Biochemist: Let's begin with the surface this nanobody covers. The target is an LtfC/p132/Gp6 beta-sandwich domain-containing protein, possibly just one domain of it. Numbering runs straight along each chain.

Target sequence: MTSPLIGGYDPDLRITLSVRQDFILLLRLKADDDGTAPNIHDIFPAGTTIDLRFYPDMAAVRAGTEIDGTAIQPTITDDGVFIRIESPIADKIPAKAEARLTVTYPSSYPNGDNLPWAKCRVARDD

Starting nanobody: QVQLQESGGGLVQAGGSLRLSCAASGRTISRFDVGWFRQAPGKEREFVATILSGDDSTYYTDSVKGRFTISRDNAKNTVYLQMNSLKPDDTAVYYCAAERITPPSPTIFEILFYWGQGTQVTVSS

Folding the sequences together gives this model.
């Protein structure tokens, strides 16, 4: 039995791709029962970036060897994080590819603070 | 709803130590990523440390690496930040944050994000 912690996260994201279709996913801030939501700038200070990367398998994740031409930088909006994968890019990502969503906070260090945020294994319905 | 309450801040001389606590109520935070951020007067809030829900992997901003240790006690529903070798530059309000993504639908996921109210840490020279 392999460790449930390979990769280090619970599965908490779901990406299902289809041939010749764009993929859109919104990670929306949850509003409280009274309709208020946290301010996105409290979560992601100015200068924060988010990256979505795809790897063919876990060995590639550990090696840092992304699938060429598939990196995405989601948009931080007032309502959350907006992910758009154009169909020519989505068509390059095989089923069971490992998706990794990371956050880079700004800091005084040249590359910022890069942290894992979410992950999943890509599904395809084509 | 999650309520986060920080404690353990205070005044300490440079070289000293403090342990911050982030106690959660309302629901367990064992499945949340939990982190510490800090904000000095006139500056943007900056990341300090995080502990991930799955395997308790930890990450630190470079300026605190080797001096600060984040840990989680799920039985007490509490996350700690042990702060050693404190420097005047560590002076700030420290905020605990808990975050989780939940999948209510195939195309819209929700970010659950909760802040504590903050605890002041002042490091005197």
């Amino acid at each position: 039995m392999t460790s449930p912690l390979i990769g280090g996260y619970d599965p908490d994201l779901r990406i299902t791709l289809s041939v010749r279709q764009d993929f859109i996913l919104l990670l929306r801030l949850k509003a409280d029962d009274d309709g208020t939501a946290p301010n996105i700038h409290d979560i992601f200070p100015a200068g924060t970036t988010i990256d979505l990367r795809f790897y063919p398998d876990m060995a590639a994740v550990r090696a840092g060897t992304e699938i060429d031409g598939t990196a995405i930088q989601p948009t931080i909006t007032d309502d959350g994080v907006f992910i758009r994968i154009e169909s020519p890019i989505a068509d390059k990502i095989p089923a069971k590819a490992e998706a990794r969503l990371t956050v880079t906070y700004p800091s005084s260090y040249p590359n910022g603070d890069n942290l894992p945020w979410a992950k999943c294994r890509v599904a395809r319905d084509d | 709803q999650v309520q986060l309450q920080e404690s353990g801040g205070g005044l300490v001389q440079a070289g000293g130590s403090l342990r911050l606590s982030c106690a959660a109520s309302g629901r367990t935070i064992s499945r949340f990523d939990v982190g510490w951020f800090r904000q000095a007067p006139g500056k943007e809030r900056e990341f300090v440390a995080t502990i991930l829900s799955g395997d308790d992997s930890t990450y630190y901003t470079d300026s605190v690496k080797g001096r600060f240790t984040i840990s989680r006690d799920n039985a007490k529903n509490t996350v700690y930040l042990q702060m050693n070798s404190l420097k005047p530059d560590d002076t700030a309000v420290y905020y605990c944050a808990a975050e989780r993504i939940t999948p209510p639908s195939p195309t819209i996921f929700e970010i659950l994000f909760y802040w504590g109210q903050g605890t002041q840490v002042t490091v005197s020279s």

What does that surface look like?

Structural biologist: Two strands dominate it, Ile24 to Leu29 and Leu115 to Lys119. Leu25, Leu27, Leu115 and Trp117 make it greasy, while Arg28, Lys30, Asp42 and Asp113 add charge. The binder's CDR3 runs along the first strand, with backbone hydrogen bonds from Thr107, Phe109 and Ile111. Everything here is computed, not measured: the structures are models, and each change in binding is a structure prediction model's own judgement of the interface.

Biochemist: The first trial is E99W, in CDR3. Glu99 hydrogen-bonds to the target's Trp117 and packs against it. We are deciding which designs to keep, so should this variant bind worse than the starting design?

Structural biologist: No, it is predicted to bind far better, and it becomes the parent. Trp99 gives up the hydrogen bond but still packs on Trp117, and the whole pose shifts. A likely reason is that a large aromatic ring suits Trp117 better than a charged side chain does.

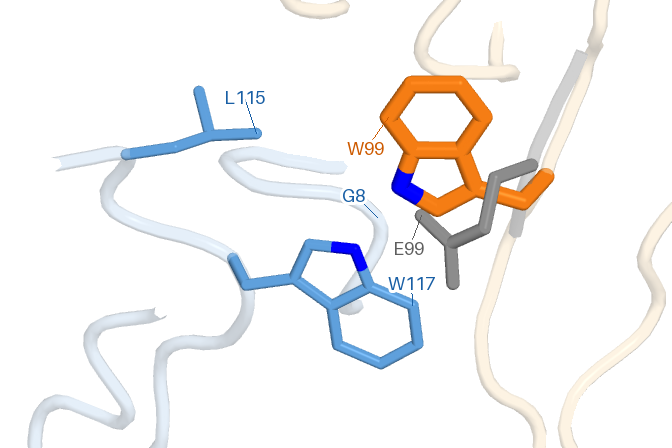
E99W beside target residues Gly8, Leu115 and Trp117, with the old side chain in gray, the new one in orange and the target in blue. These views use one predicted model apiece and draw its polar contacts as dashes; a bond that most other predictions lack is treated as absent in the text.

Biochemist: Next, four substitutions together: R31Q, I101T, T107N and F109L. Arg31 rests on the target's Thr2, Ile101 on Trp117, and Phe109 on Ile15, Leu25 and Leu27. Thr107 pairs with Leu26 through its backbone. Is the set an upgrade?

Structural biologist: No, a large predicted downgrade, so the parent stays. Thr101 now hydrogen-bonds to Asp10, and Asn107 to the backbone of Ile24, but Leu109 keeps only Leu27 of its greasy contacts and Trp99 comes off Trp117. The lost greasy packing probably outweighs the new polar bonds, though the set can't say which substitution matters most.

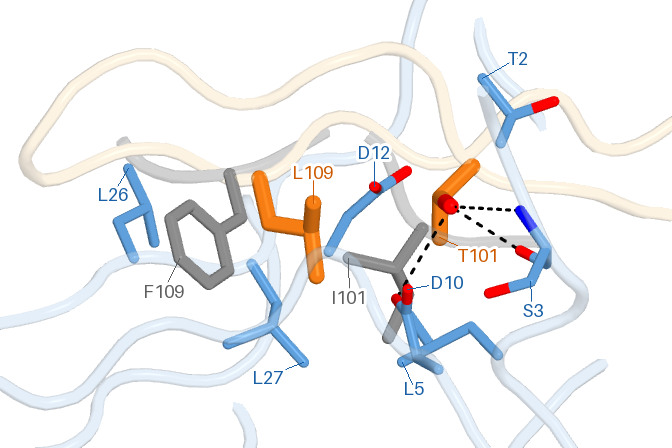
F109L and I101T, with target residues Thr2, Ser3, Leu5, Asp10, Asp12, Leu26 and Leu27.

Biochemist: Now S53V with E110Q. Ser53, in CDR2, lightly meets the target's Leu5, Gly7 and Gly8, and Glu110 packs on Lys30. Is the pair an upgrade over the parent for binding?

Structural biologist: No, it's a downgrade, and a large one by prediction; the parent is unchanged. The model no longer places the binder with confidence, so there are no new contacts to read. Gln110 does give up a negative charge beside Lys30, which may contribute.

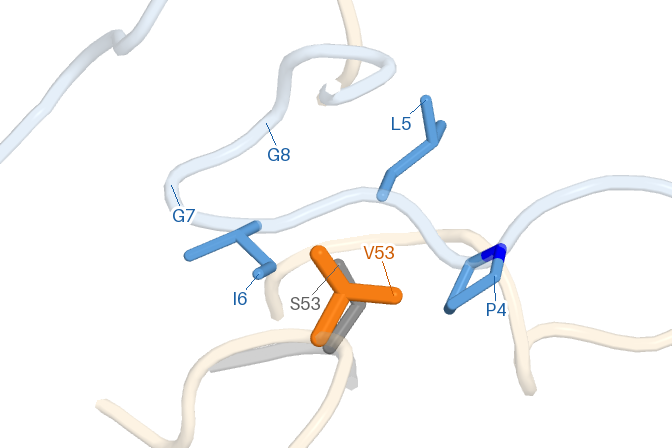
S53V laid onto the earlier design's pose, near target residues Pro4, Leu5, Ile6, Gly7 and Gly8.

Biochemist: I108P is a single substitution. Ile108 packs on the target's Arg28. What does proline do to the binder's affinity for the target?

Structural biologist: Nothing meaningful; predicted affinity holds steady, and the parent stays. Pro108 only grazes Leu26 and Arg28, and the neighboring Thr107 loses its backbone bond to Leu26. Elsewhere Arg31 forms a salt bridge with Asp10, so gains and losses may roughly cancel.

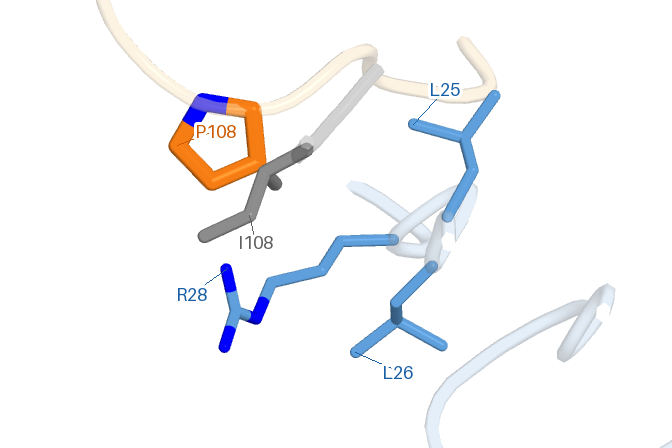
I108P, with target residues Leu25, Leu26 and Arg28.

Biochemist: Another set of four: T28A, G54D, F109Y and L112E. Thr28 has no steady contact, Gly54 pairs with the target's Leu5 through its backbone, Phe109 packs on Ile15, Leu25 and Leu27, and Leu112 lies on Lys30. Would these disrupt binding?

Structural biologist: No, the set is predicted to enhance binding, and it becomes the new parent. Asp54 forms a salt bridge with Lys119. Tyr109 still packs on Leu25 and Leu27, adds Leu13, and hydrogen-bonds to the backbone of Arg14. Glu112 stays on Lys30, and Ala28 touches nothing steadily. Acids placed near two lysines are a plausible help, but the credit is shared.

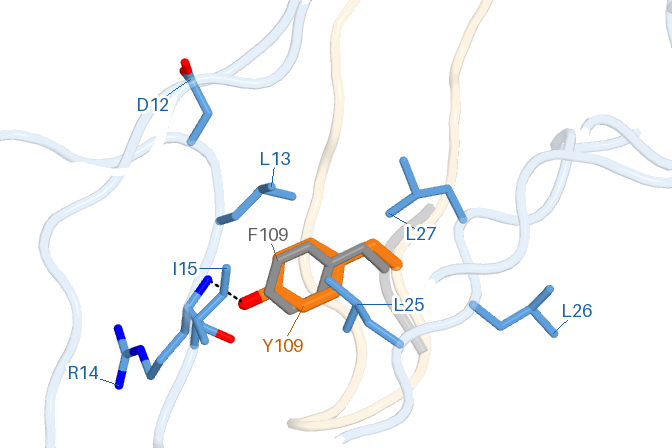
F109Y, with target residues Asp12, Leu13, Arg14, Ile15, Leu25, Leu26 and Leu27.

Biochemist: L52M, then. Leu52, in CDR2, packs on the target's Pro116. Should this variant bind worse than the parent?

Structural biologist: No, about the same by prediction, so the parent stays. Met52 covers Pro116 and reaches Leu115 too. One greasy side chain replaces another of similar size, which probably explains the small effect.

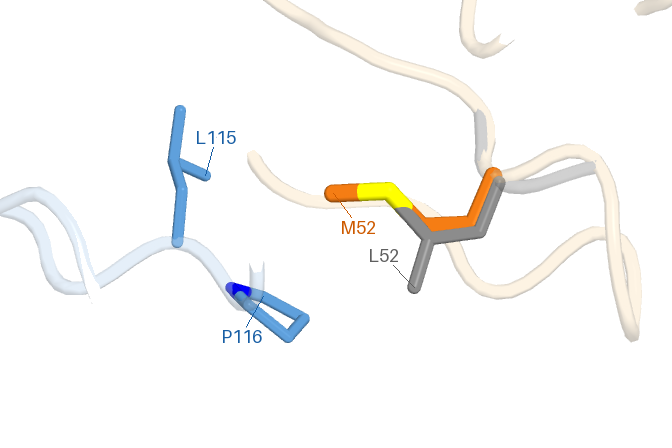
L52M, with target residues Leu115 and Pro116.

Biochemist: And I101H? In this parent Ile101 makes only light contact with the target's Asp12, Leu13, Leu27, Trp117 and Ala118. Is histidine an upgrade?

Structural biologist: No, a predicted downgrade, and a large one; the parent holds. His101 actually packs on Trp117 and Ala118, while Thr107 loses its backbone bond to Leu26. Those contacts don't account for so big a drop, though a more polar side chain may fit poorly among greasy neighbors.

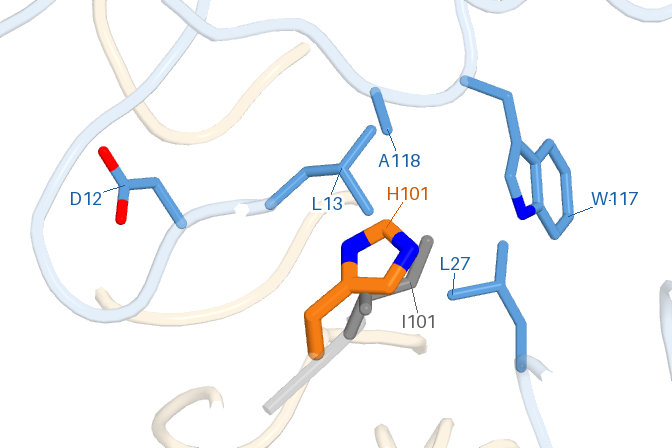
I101H, with target residues Asp12, Leu13, Leu27, Trp117 and Ala118.

Biochemist: Y59M is at the edge of CDR2, where Tyr59 packs on the target's Leu115 and Pro116. Is it an upgrade over the parent?

Structural biologist: No, it's a sideways move in the predictions, and the parent stays. Met59 packs on the same two residues. Asp54 loses its salt bridge with Lys119 while Glu112 gains one with Lys30. The preserved greasy contact is the likeliest reason little changes.

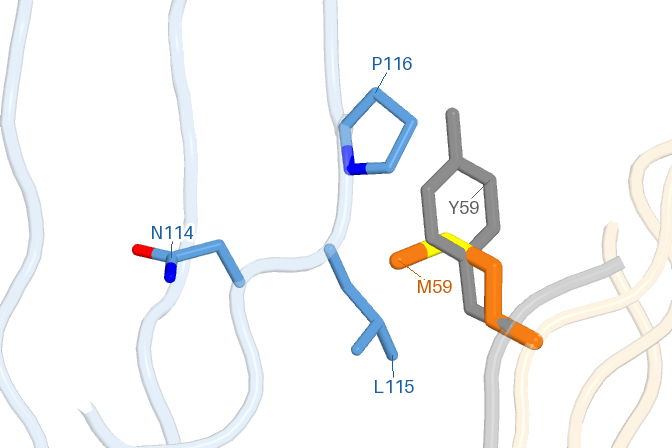
Y59M, with target residues Asn114, Leu115 and Pro116.

Biochemist: Four more in CDR3: I101R, T107Y, Y109A and E110D. Ile101 touches its neighbors lightly, Thr107 pairs with the target's Leu26, Tyr109 packs on Leu13, Leu25 and Leu27 and bonds to Arg14, and Glu110 lies on Lys30. What do they do to affinity?

Structural biologist: They lower it sharply, the model predicts, and the parent is kept. Arg101 gains a salt bridge with Asp12, and Asp110 one with Arg28. Ala109 keeps only its backbone bonds. The new charge pairs make the result hard to explain from contacts, though this is another polar residue at 101 in a poor variant.

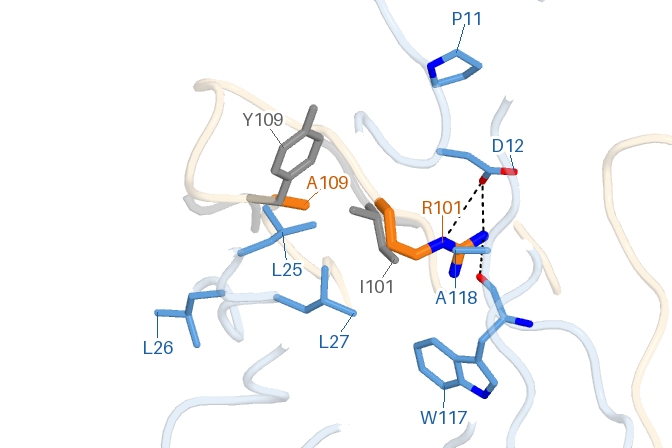
Y109A and I101R, with target residues Pro11, Asp12, Leu25, Leu26, Leu27, Trp117 and Ala118.

Biochemist: Next, L52D, Y109K, I111L and F113S. Leu52 packs on the target's Pro116, and Tyr109 on Leu13, Leu25 and Leu27. Ile111 packs on Leu27, Leu29 and Trp117, and Phe113 on Ile43 and Trp117. Would this disrupt binding?

Structural biologist: Yes, binding is predicted to be badly disrupted, and the parent remains. The model finds no placement it trusts, so new contacts can't be described. Asp52 and Ser113 put polar groups where greasy ones had packed, a probable part of the problem, but the four can't be separated.

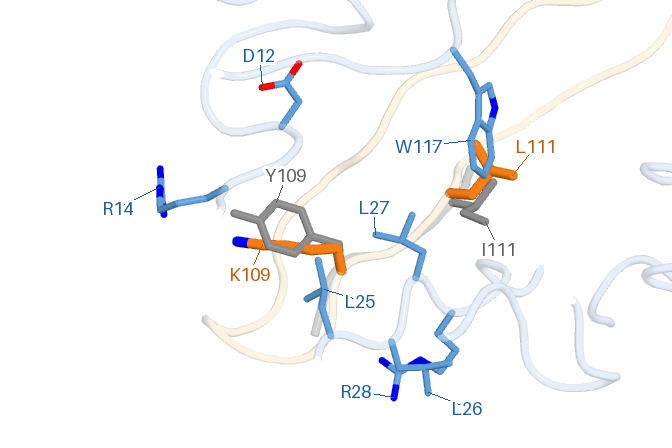
I111L and Y109K, with target residues Asp12, Arg14, Leu25, Leu26, Leu27, Arg28 and Trp117.

Biochemist: P104A with E110D: Pro104 has no steady contact, and Glu110 packs on the target's Lys30. Should the pair bind worse than the parent?

Structural biologist: No, it should bind better, according to the model, and it becomes the parent. Asp110 stays on Lys30 and adds a salt bridge with Arg28, while Ala104 just grazes Arg28. The added charge pair is a reasonable explanation, but the two substitutions were not tested apart.

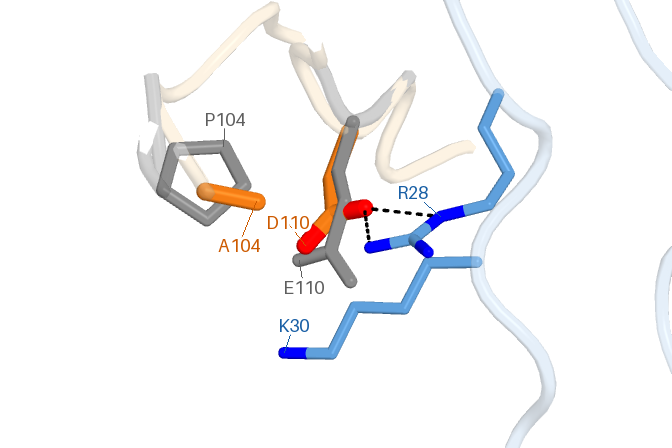
E110D and P104A, with target residues Arg28 and Lys30.

Biochemist: Y109S strips Tyr109 down. The tyrosine packs on the target's Leu13, Leu25 and Leu27 and hydrogen-bonds to the backbone of Arg14. Is serine an upgrade?

Structural biologist: No, more of a sidegrade by prediction, so the parent stays. Ser109 keeps the backbone bonds to Leu26 and Arg28 but none of the side-chain contacts. Ile101 and Pro103 move onto Asp12, and Pro103 onto Leu13 as well, which may compensate.

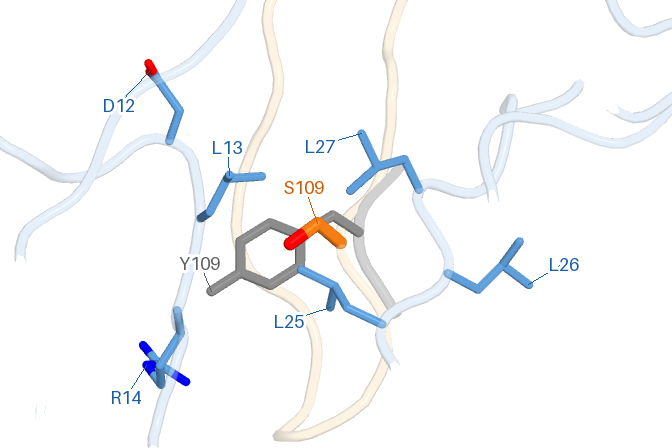
Y109S, with target residues Asp12, Leu13, Arg14, Leu25, Leu26 and Leu27.

Biochemist: The same position again, in Y109I with E112Y. Tyr109 has the contacts just described, and Glu112 only skims the target's Lys30. Is this an upgrade over the parent?

Structural biologist: No, it's a downgrade, a plain one in the predictions, and the parent stands. Ile109 keeps the three leucines but loses the Arg14 bond, a loss that serine tolerates. Tyr112 packs on Lys30 without glutamate's negative charge, which may be the cost, though the pair leaves that open.

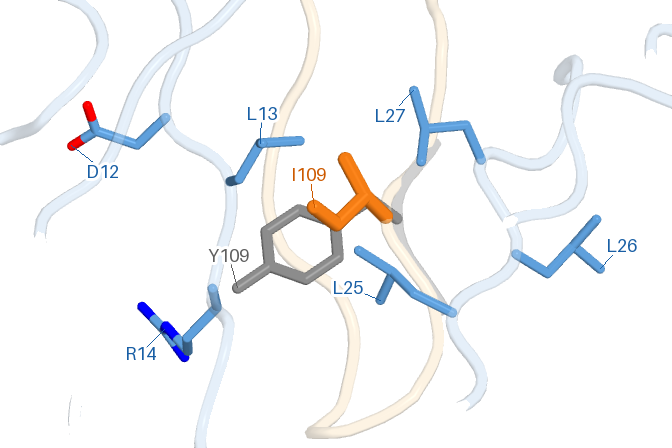
Y109I, with target residues Asp12, Leu13, Arg14, Leu25, Leu26 and Leu27.

Biochemist: T107I: Thr107 meets the target's Leu26 through its backbone alone. What does isoleucine do to affinity?

Structural biologist: Nothing meaningful; the model has it holding steady, and the parent stays. Ile107 makes the same backbone bond, so the side chain probably matters little here.

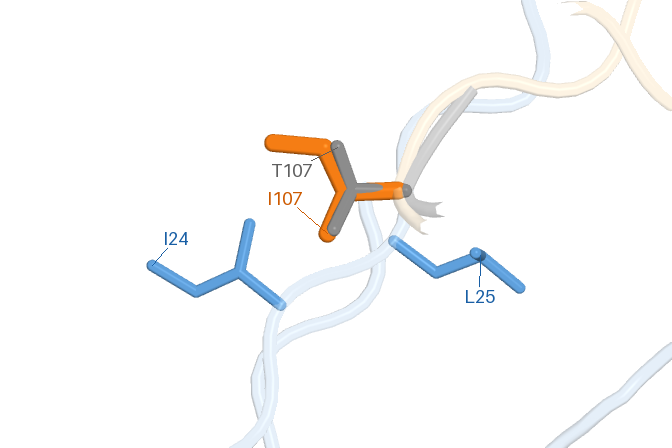
T107I, with target residues Ile24 and Leu25.

Biochemist: D110Q with I111A. Asp110 has its salt bridge with the target's Arg28 and packs on Lys30. Ile111 packs on Leu27, Arg28, Leu29 and Trp117. Would this disrupt binding?

Structural biologist: Yes, severely, by prediction, and the parent is retained. Gln110 keeps Lys30 but loses the salt bridge. Ala111 keeps its backbone bonds yet packs only on Leu29. Lost charge and lost greasy bulk both plausibly hurt, in unknown shares.

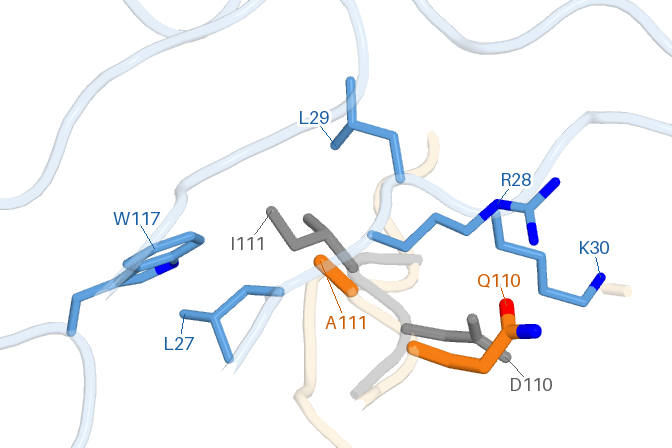
I111A and D110Q, with target residues Leu27, Arg28, Leu29, Lys30 and Trp117.

Biochemist: Then A28S, D54S, W99F and I108V. Ala28 touches nothing steadily, Asp54 bridges to the target's Lys119, Trp99 packs on Trp117, and Ile108 on Arg28. Should this variant bind worse than the parent?

Structural biologist: Yes, far worse, the model expects, so the parent stays. Phe99 still packs on Trp117, and Val108 on Leu26 and Arg28. Ser54 loses the salt bridge, which Y59M suggests is survivable alone. The pose shifts, and framework residues Glu44, Arg45 and Glu46 lose their contacts with Pro45, Asp42 and Ser107. That shift may be the main cost, but its trigger is unclear.

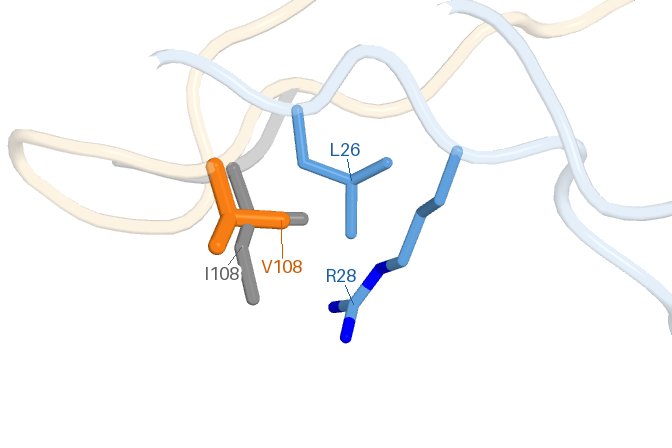
I108V, with target residues Leu26 and Arg28.

Biochemist: That was the last trial. Which design is the overall best?

Structural biologist: The P104A and E110D variant, which also carries E99W, T28A, G54D, F109Y and L112E. It is predicted to bind far better than the start.

Best design: QVQLQESGGGLVQAGGSLRLSCAASGRAISRFDVGWFRQAPGKEREFVATILSDDDSTYYTDSVKGRFTISRDNAKNTVYLQMNSLKPDDTAVYYCAAWRITPASPTIYDIEFYWGQGTQVTVSS

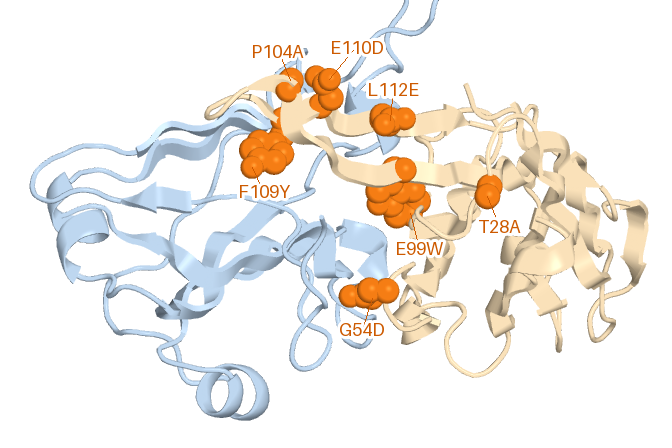
The whole final complex, with the target in pale blue, the binder in pale orange and the side chains that differ from the start as orange spheres.

Biochemist: So what does this target want from a binder?

Structural biologist: The predictions favor a CDR3 that pairs with the Leu26 to Lys30 strand through its backbone and offers greasy side chains around it. Trp99 facing Trp117 has the clearest support, since E99W was tested alone. Position 101 should stay greasy: histidine fails alone, and threonine and arginine appear in failing sets. Ile111 and Phe113 look worth keeping, though their replacements were tested only in combinations.

Biochemist: And the charged and tolerant positions?

Structural biologist: An acid at 110 suits Arg28 and Lys30; glutamine there appears only in poor variants, always with a partner. Glu112 near Lys30 and Asp54 near Lys119 look helpful, with less certainty. Positions 52 and 59 accept methionine, so greasy contact seems to be enough, but aspartate at 52 is a risk. Positions 107, 108 and 109 tolerate some single changes, so their side chains seem less critical. What to avoid is polar residues in the greasy patch, loss of the acid at 110, and trading packing for a new polar bond on the assumption that it pays.